Researcher: The target is a bacterial ureidoglycolate lyase: MIRLNIEPLTRAAFAPFGEVIDTEQREHFLINNGNCRRYHRLASVETAAGGHAVISVFRARAATFPLALSLVERHPLGSQAFIPLNKQAFLVVVAPPGQPPAPEQLRCFLARGGQGVNYYAGTWHHPLLALTSDDDFLVVDRDGEGPNCEEHPLPQVWLEKPPHGV

The starting minibinder is: MLTWDDLTPAEQRAVEEYDQLNEDVDRWLEERGYREGADGGALRAFLAALSPEDRAEFARMAAEILERWQEILERYPNAAEVYLNGNVR

Predicted structure:
């Protein structure tokens, strides 16, 4: 039984898996006569040939802990972004693209302070793990033809509740 | 709730070094031409275009960030809690 450690979500740590969507210490420029700061291209949407990006809202229930992680999935034909609409913290469990991951390759990040993520096409990930019930996420991913969800079971992997104050 | 001021100097230093590692990776990417925002390209495309030598160095730095966080969790659990809660300087 492997317990995943929870890491802070940083661009550098997350770069093998995807992009971090946040505005802390990020480049921006003024538009609209100085009335708007634009943080351009925090993430890029990937779609394979024959697909297109769609925008959805996922309304999640909070996970209960301790949590057994039973599977990971990947979307080989497109990226998948999750942006928390209520700026509540959530957990992100990922492994690099490629072969189905061994449990030891899994990483768990805490997205906090309104941070979102965009998984690269093919990044292995656990389904959305919210920490607050009725938590809404703006989701941007691919709609199109062809199989775009591969699942892989994860025996003997679990998470404990994040530290108090999250 | 633990705050930055509750940490020992060793605990504060561990957090500062972790921040520096992350900043060093961001700077390393910029030095090789990565530009985010209006002038930049997608991060995945940039990483895919790195030379074999640069790709190996990026992988080493990513592994070091993970190893350093594991060390903080083992040796400095109060610092880990403060960092995860966003209660740093």
């Amino acid at each position: 039984m492997i317990r995943l450690n929870i890491e802070p979500l940083t661009r550098a740590a997350f770069a093998p898996f995807g992009e971090v969507i946040d505005t802390e210490q990020r480049e921006h420029f003024l538009i609209n006569n100085g009335n708007c700061r634009r943080y351009h291209r925090l993430a890029s949407v990937e779609t394979a040939a024959g697909g297109h990006a769609v925008i959805s809202v996922f309304r999640a229930r909070a996970a209960t802990f301790p949590l057994a992680l039973s599977l990971v999935e990947r979307h080989p034909l497109g990226s998948q972004a999750f942006i928390p609409l209520n700026k509540q913290a959530f957990l992100v469990v990922v492994a690099p693209p490629g072969q189905p991951p061994a449990p030891e390759q899994l990483r768990c990040f805490l997205a906090r302070g309104g941070q979102g993520v965009n998984y690269y096409a093919g990044t292995w990930h656990h389904p959305l793990l919210a920490l607050t019930s009725d938590d809404d996420f703006l989701v941007v991913d691919r709609d199109g033809e062809g199989p775009n969800c591969e699942e892989h079971p994860l025996p003997q992997v679990w998470l404990e509740k994040p530290p108090h104050g999250v | 709730m633990l705050t930055w001021d509750d940490l020992t100097p060793a605990e504060q230093r561990a957090v500062e070094e972790y921040d520096q590692l992350n900043e060093d990776v961001d700077r390393w990417l910029e030095e090789r031409g990565y530009r985010e925002g209006a002038d930049g390209g997608a991060l995945r495309a940039f990483l895919a275009a790195l030379s074999p030598e640069d790709r190996a160095e990026f992988a080493r730095m990513a592994a070091e960030i993970l190893e350093r966080w594991q060390e903080i969790l083992e040796r400095y659990p109060n610092a880990a809690e403060v960092y995860l809660n966003g209660n740093v300087r």

Modeller: All structures and effects here are computed, with outcomes taken from interface scores rather than experiments.

Researcher: What do the binder substitutions E36D, D39N and G40E do?

Modeller: The score is about unchanged, so the starting design remains the parent. In this loop, the shorter Asp36 keeps the salt bridges to the target's Arg11 and Arg26. A backbone hydrogen bond with target Arg41 appears at Asn39 and disappears at position 40, perhaps an even trade.

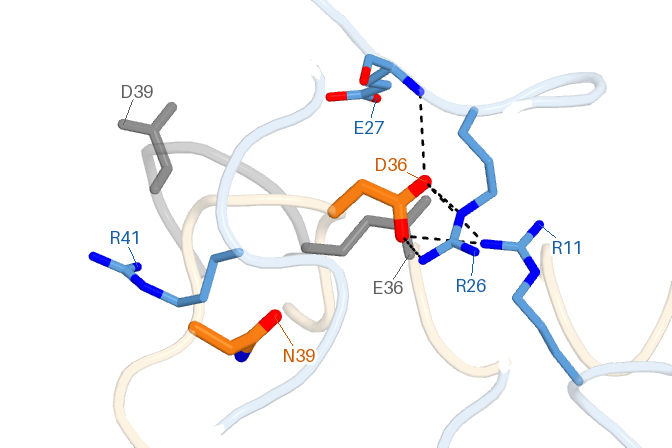
E36D and D39N near target Arg11, Arg26, Glu27 and Arg41, with old side chains gray, new ones orange and target residues blue. These views use one predicted model apiece and draw its polar contacts as dashes; the description keeps to bonds found in a majority of the models.

Researcher: And R44E with L84F?

Modeller: That candidate is inferior by the score. Arg44, in the binder's second helix, forms a salt bridge with target Glu46 and a hydrogen bond to the Ala121 backbone. Glutamate loses both and puts two negative charges together. Phe84 keeps leucine's partners, making the charge reversal the likelier cause.

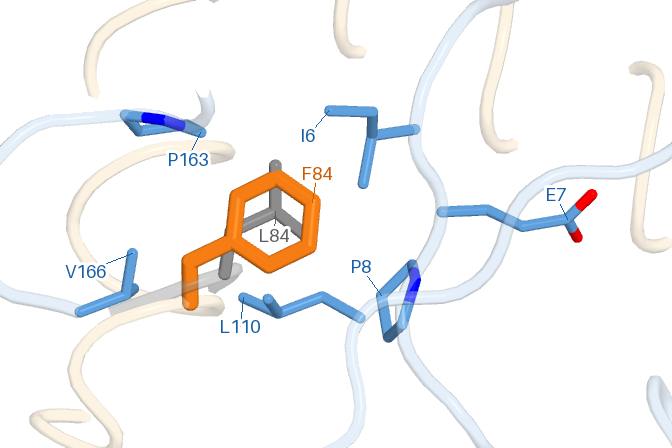
L84F among target Ile6, Glu7, Pro8, Leu110 and Pro163.

Researcher: How about G40E with L66F?

Modeller: They make no real difference to the score. In the third helix, Phe66 keeps leucine's contact with target Arg107 and also reaches Glu7. Position 40 loses its backbone bond with target Arg41, while binder Asp39 gains a salt bridge there. The parent stands.

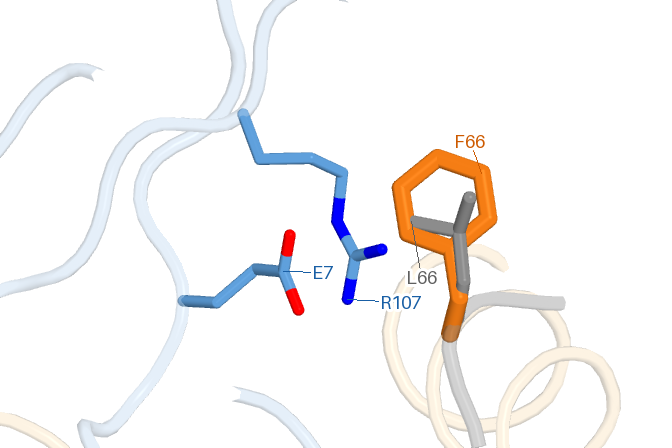
L66F beside target Glu7 and Arg107.

Researcher: What happens with N22Q, I65V and W69Y?

Modeller: A large predicted loss. Asn22, in the binder's first helix, hydrogen-bonds to target Thr10 and touches Ala12, whereas the longer glutamine only grazes Thr10. The smaller Val65 lets go of target Ala12 and Ala13. Tyr69 preserves tryptophan's contacts, so I suspect the other two substitutions more.

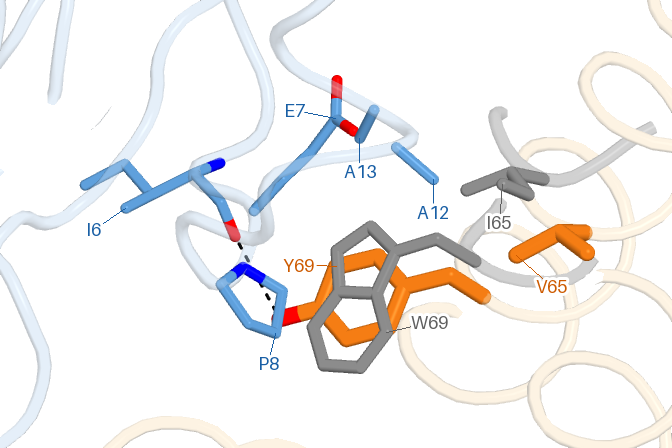
W69Y and I65V with target Ile6, Glu7, Pro8, Ala12 and Ala13.

Researcher: What of L66H and L84K?

Modeller: The pair scores as inferior. His66 adds hydrogen bonds to target Glu7 and Arg107, but Lys84, in the fourth helix, gives up leucine's contacts with target Glu7 and Pro8. A charged side chain may suit that largely nonpolar patch poorly.

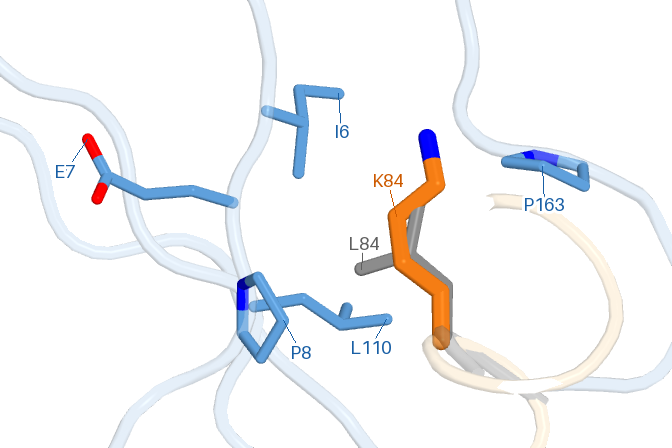
L84K among target Ile6, Glu7, Pro8, Leu110 and Pro163.

Researcher: Suppose W69Y comes with L73K.

Modeller: The prediction is a loss. Tyr69 still lies against target Glu7 and Pro8, but here lacks tryptophan's hydrogen bond to the Ile6 backbone. Lys73 loosens the contact leucine has with target Asn5. Either could weaken the third helix's hold.

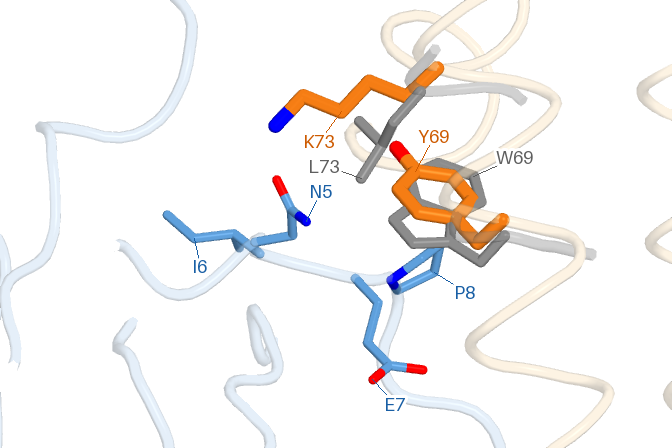
W69Y and L73K along target Asn5, Ile6, Glu7 and Pro8.

Researcher: How do E36L and Q70A fare?

Modeller: They come out level with the parent, which stays. Leucine cannot form Glu36's salt bridges to target Arg11 and Arg26, suggesting those pairs add little, perhaps because water competes for the charges. Position 70 only brushes target Asn5 either way.

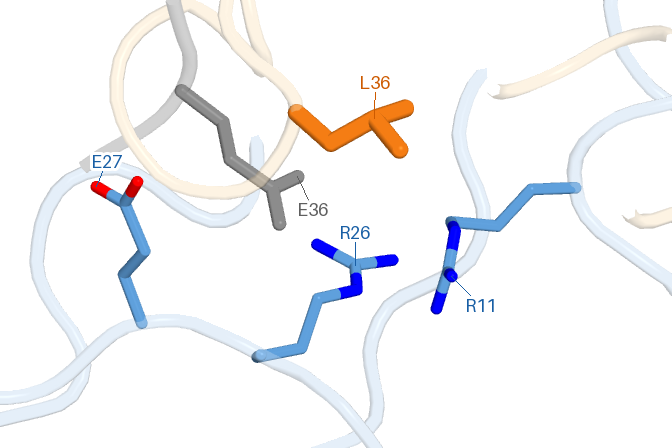
E36L near target Arg11, Arg26 and Glu27.

Researcher: And D39E plus E81V?

Modeller: The score hardly moves, and neither is kept. Glu39 stays as marginal to target Arg41 as aspartate. Val81 makes a nonpolar contact with target Pro163, which glutamate only skims, but binder Leu43 and Leu47 lose contacts elsewhere.

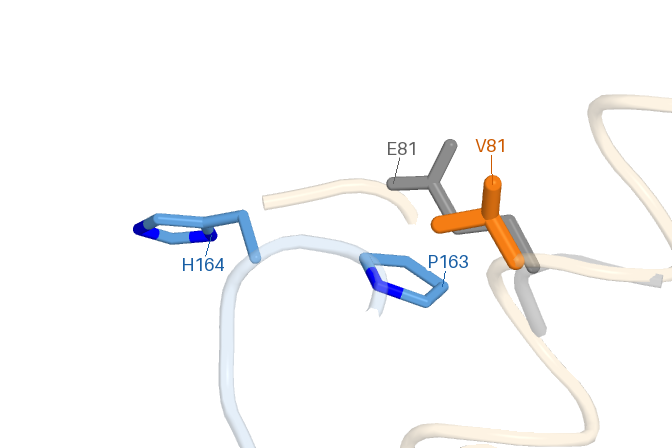
E81V beside target Pro163 and His164.

Researcher: What about V25L with L84W?

Modeller: This candidate is far inferior by the score. The binder shifts on the target: Leu25 nearly loses valine's contact with target Ala12, and Asn22 leaves Thr10 and Ala12 altogether. Trp84 adds a backbone hydrogen bond with target Arg112, but the combined extra bulk may displace the first helix.

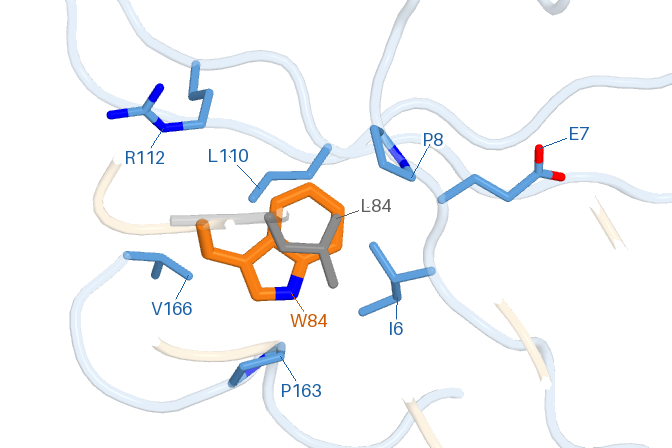
L84W among target Ile6, Pro8, Leu110, Arg112 and Pro163.

Researcher: What comes of D26S, A38D and N85L?

Modeller: Essentially a tie, leaving the parent in place. Ser26 drops the salt bridge to target Arg11. Position 38 swaps contact with target Phe29 for a backbone bond with Arg41. Leu85 loses the hydrogen bond to target His164's backbone but reaches Val166. These original contacts seem replaceable.

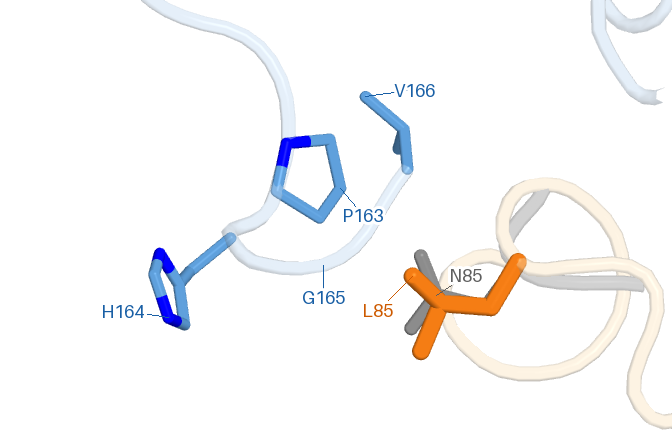
N85L beside target Pro163, His164, Gly165 and Val166.

Researcher: And D39L with L43F?

Modeller: Together they give a predicted loss. Leu39 forfeits only a faint contact with target Arg41. Phe43 stays on target Ala15 and trades Glu19 for Tyr120, while binder Leu47 and Ile65 lose Ala15 and Ala12 respectively. The rigid ring may disturb the fit around these small residues.

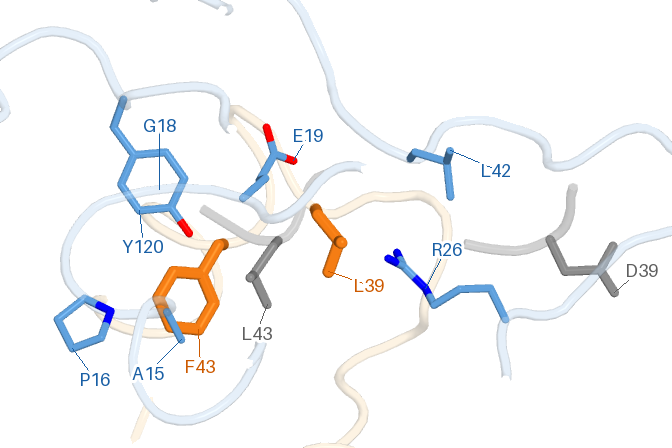
L43F and D39L near target Ala15, Glu19, Arg26 and Tyr120.

Researcher: How about E36D, A62V and L66F?

Modeller: That candidate is superior by the score and becomes the parent. Val62, in the third helix, rests against target Pro16, which alanine scarcely reaches. Asp36 retains both salt bridges, and Phe66 adds target Glu7 to its Arg107 contact. Those two also appear in neutral candidates, so valine's nonpolar contact is a plausible contributor, though it is not isolated.

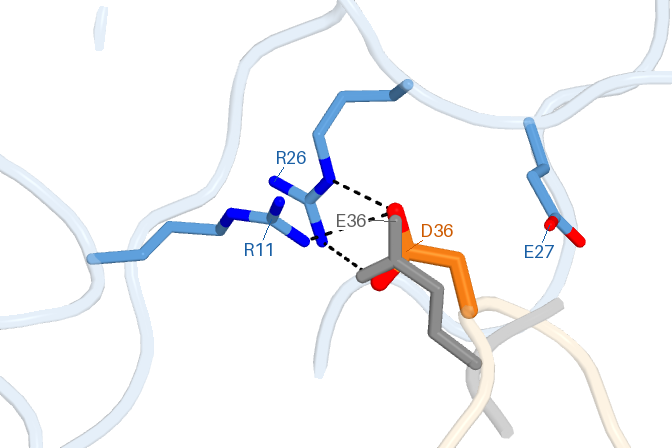
E36D near target Arg11, Arg26 and Glu27.

Researcher: What do V25F, G40Q and L43M do to that parent?

Modeller: No appreciable change is predicted, so none carries forward. Phe25 extends from target Ala12 to Ala15, and the flexible Met43 moves from Ala15 to Glu19 and Tyr120. Gln40 stays peripheral, like glycine. Evidently some larger side chains can fit at 25 and 43.

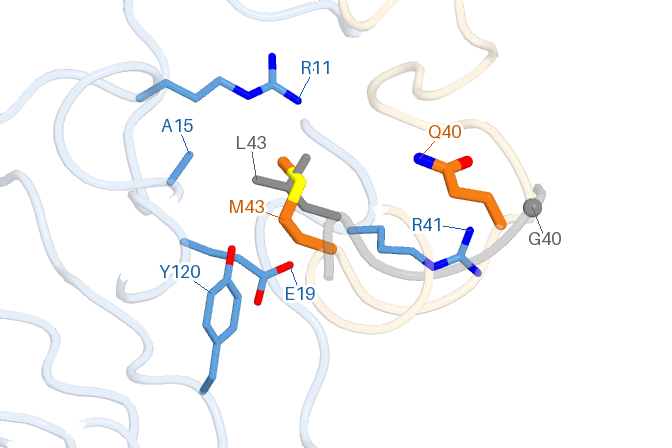
L43M and G40Q near target Ala15, Glu19, Arg41 and Tyr120.

Researcher: And V25I, V62S and L84R?

Modeller: The score marks them inferior. Ile25 keeps target Ala12, but the small, polar Ser62 largely gives up Pro16. Arg84 gains a hydrogen bond to target Ile6's backbone, yet loses Glu7 and brings charge near Leu110 and Pro163. Either of the latter two substitutions could be responsible.

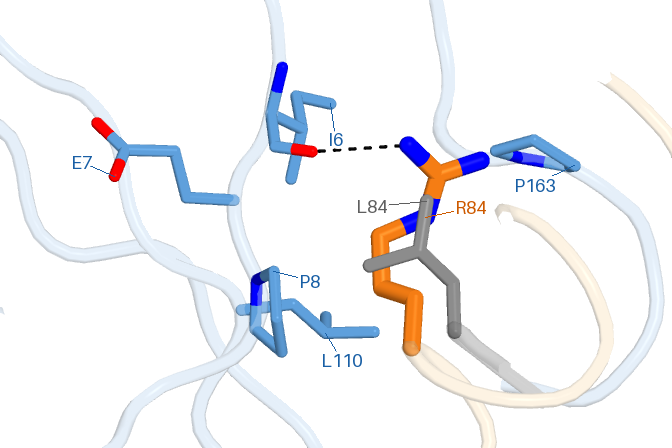
L84R among target Ile6, Glu7, Pro8, Leu110 and Pro163.

Researcher: What happens with D26L and A42G?

Modeller: A predicted gain, and both enter the new parent. In the first helix, Leu26 replaces the salt bridge to target Arg11 with close contact against Arg11 and Ala12. Position 42 only skirts target Glu19 and Ser44, before and after. Nonpolar coverage by leucine is the likelier explanation, although glycine could affect the loop's shape.

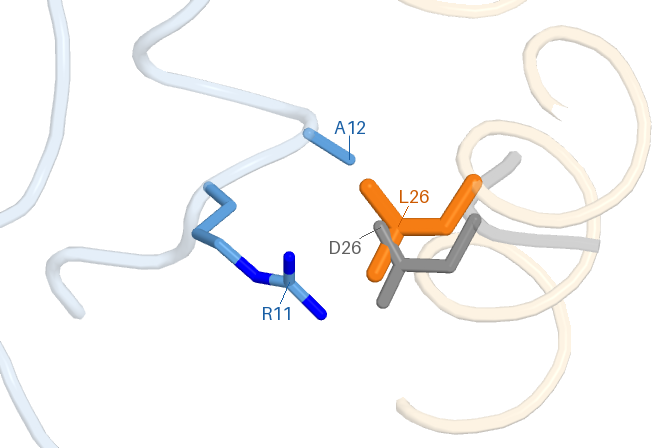
D26L beside target Arg11 and Ala12.

Researcher: How does N22Y with L84W compare?

Modeller: It is far inferior to the parent by the score. Tyr22 still touches target Thr10 and Ala12 but loses asparagine's hydrogen bond, and binder Leu26 comes off Arg11 and Ala12. Trp84 touches more of the target than leucine, including Arg112 and Val166, so broader contact there does not rescue the pair.

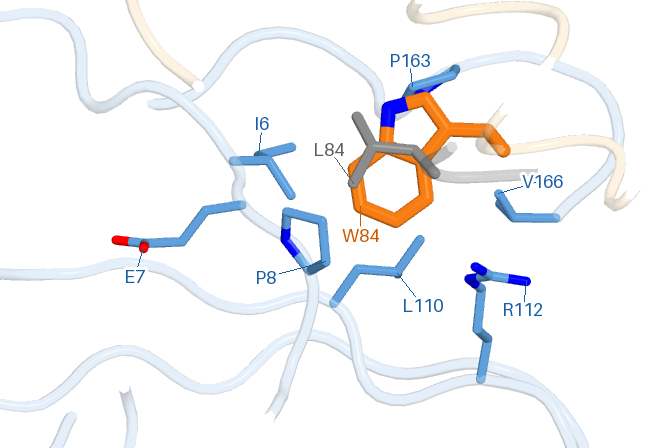
L84W among target Ile6, Pro8, Leu110, Arg112, Pro163 and Val166.

Researcher: Which design is best overall?

Modeller: The one carrying D26L, E36D, A42G, A62V and L66F, far superior to the start by the score, with a confidently predicted interface: MLTWDDLTPAEQRAVEEYDQLNEDVLRWLEERGYRDGADGGGLRAFLAALSPEDRAEFARMVAEIFERWQEILERYPNAAEVYLNGNVR

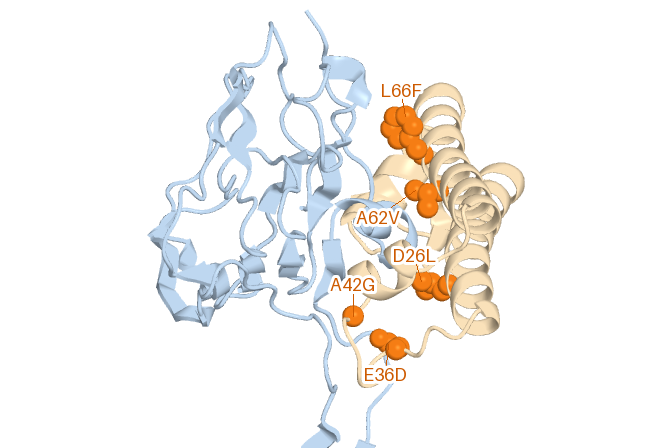
The whole final complex, with the target pale blue, the binder pale orange and side chains differing from the start as orange spheres.

Researcher: What does this target want from a binder?

Modeller: The predictions favor nonpolar coverage of the target's Arg11 to Pro16 stretch, supplied by binder Val25, Leu26, Leu43, Leu47, Phe58, Val62 and Ile65. They also favor Trp69 and Leu84 around target Pro8, with Leu73 against Asn5 and Phe66 against Arg107.

Two polar anchors look worth keeping: binder Asn22, whose hydrogen bond to target Thr10 is missing in every large loss, and binder Arg44, opposite target Glu46. The binder's loop at 36 to 40 is more forgiving, even of lost salt bridges.

The predictions argue against an acid at 44, smaller side chains at 62 or 65, tyrosine at 69, and aromatic or positively charged residues at 84. Since substitutions always come in groups here, each of these preferences is an inference.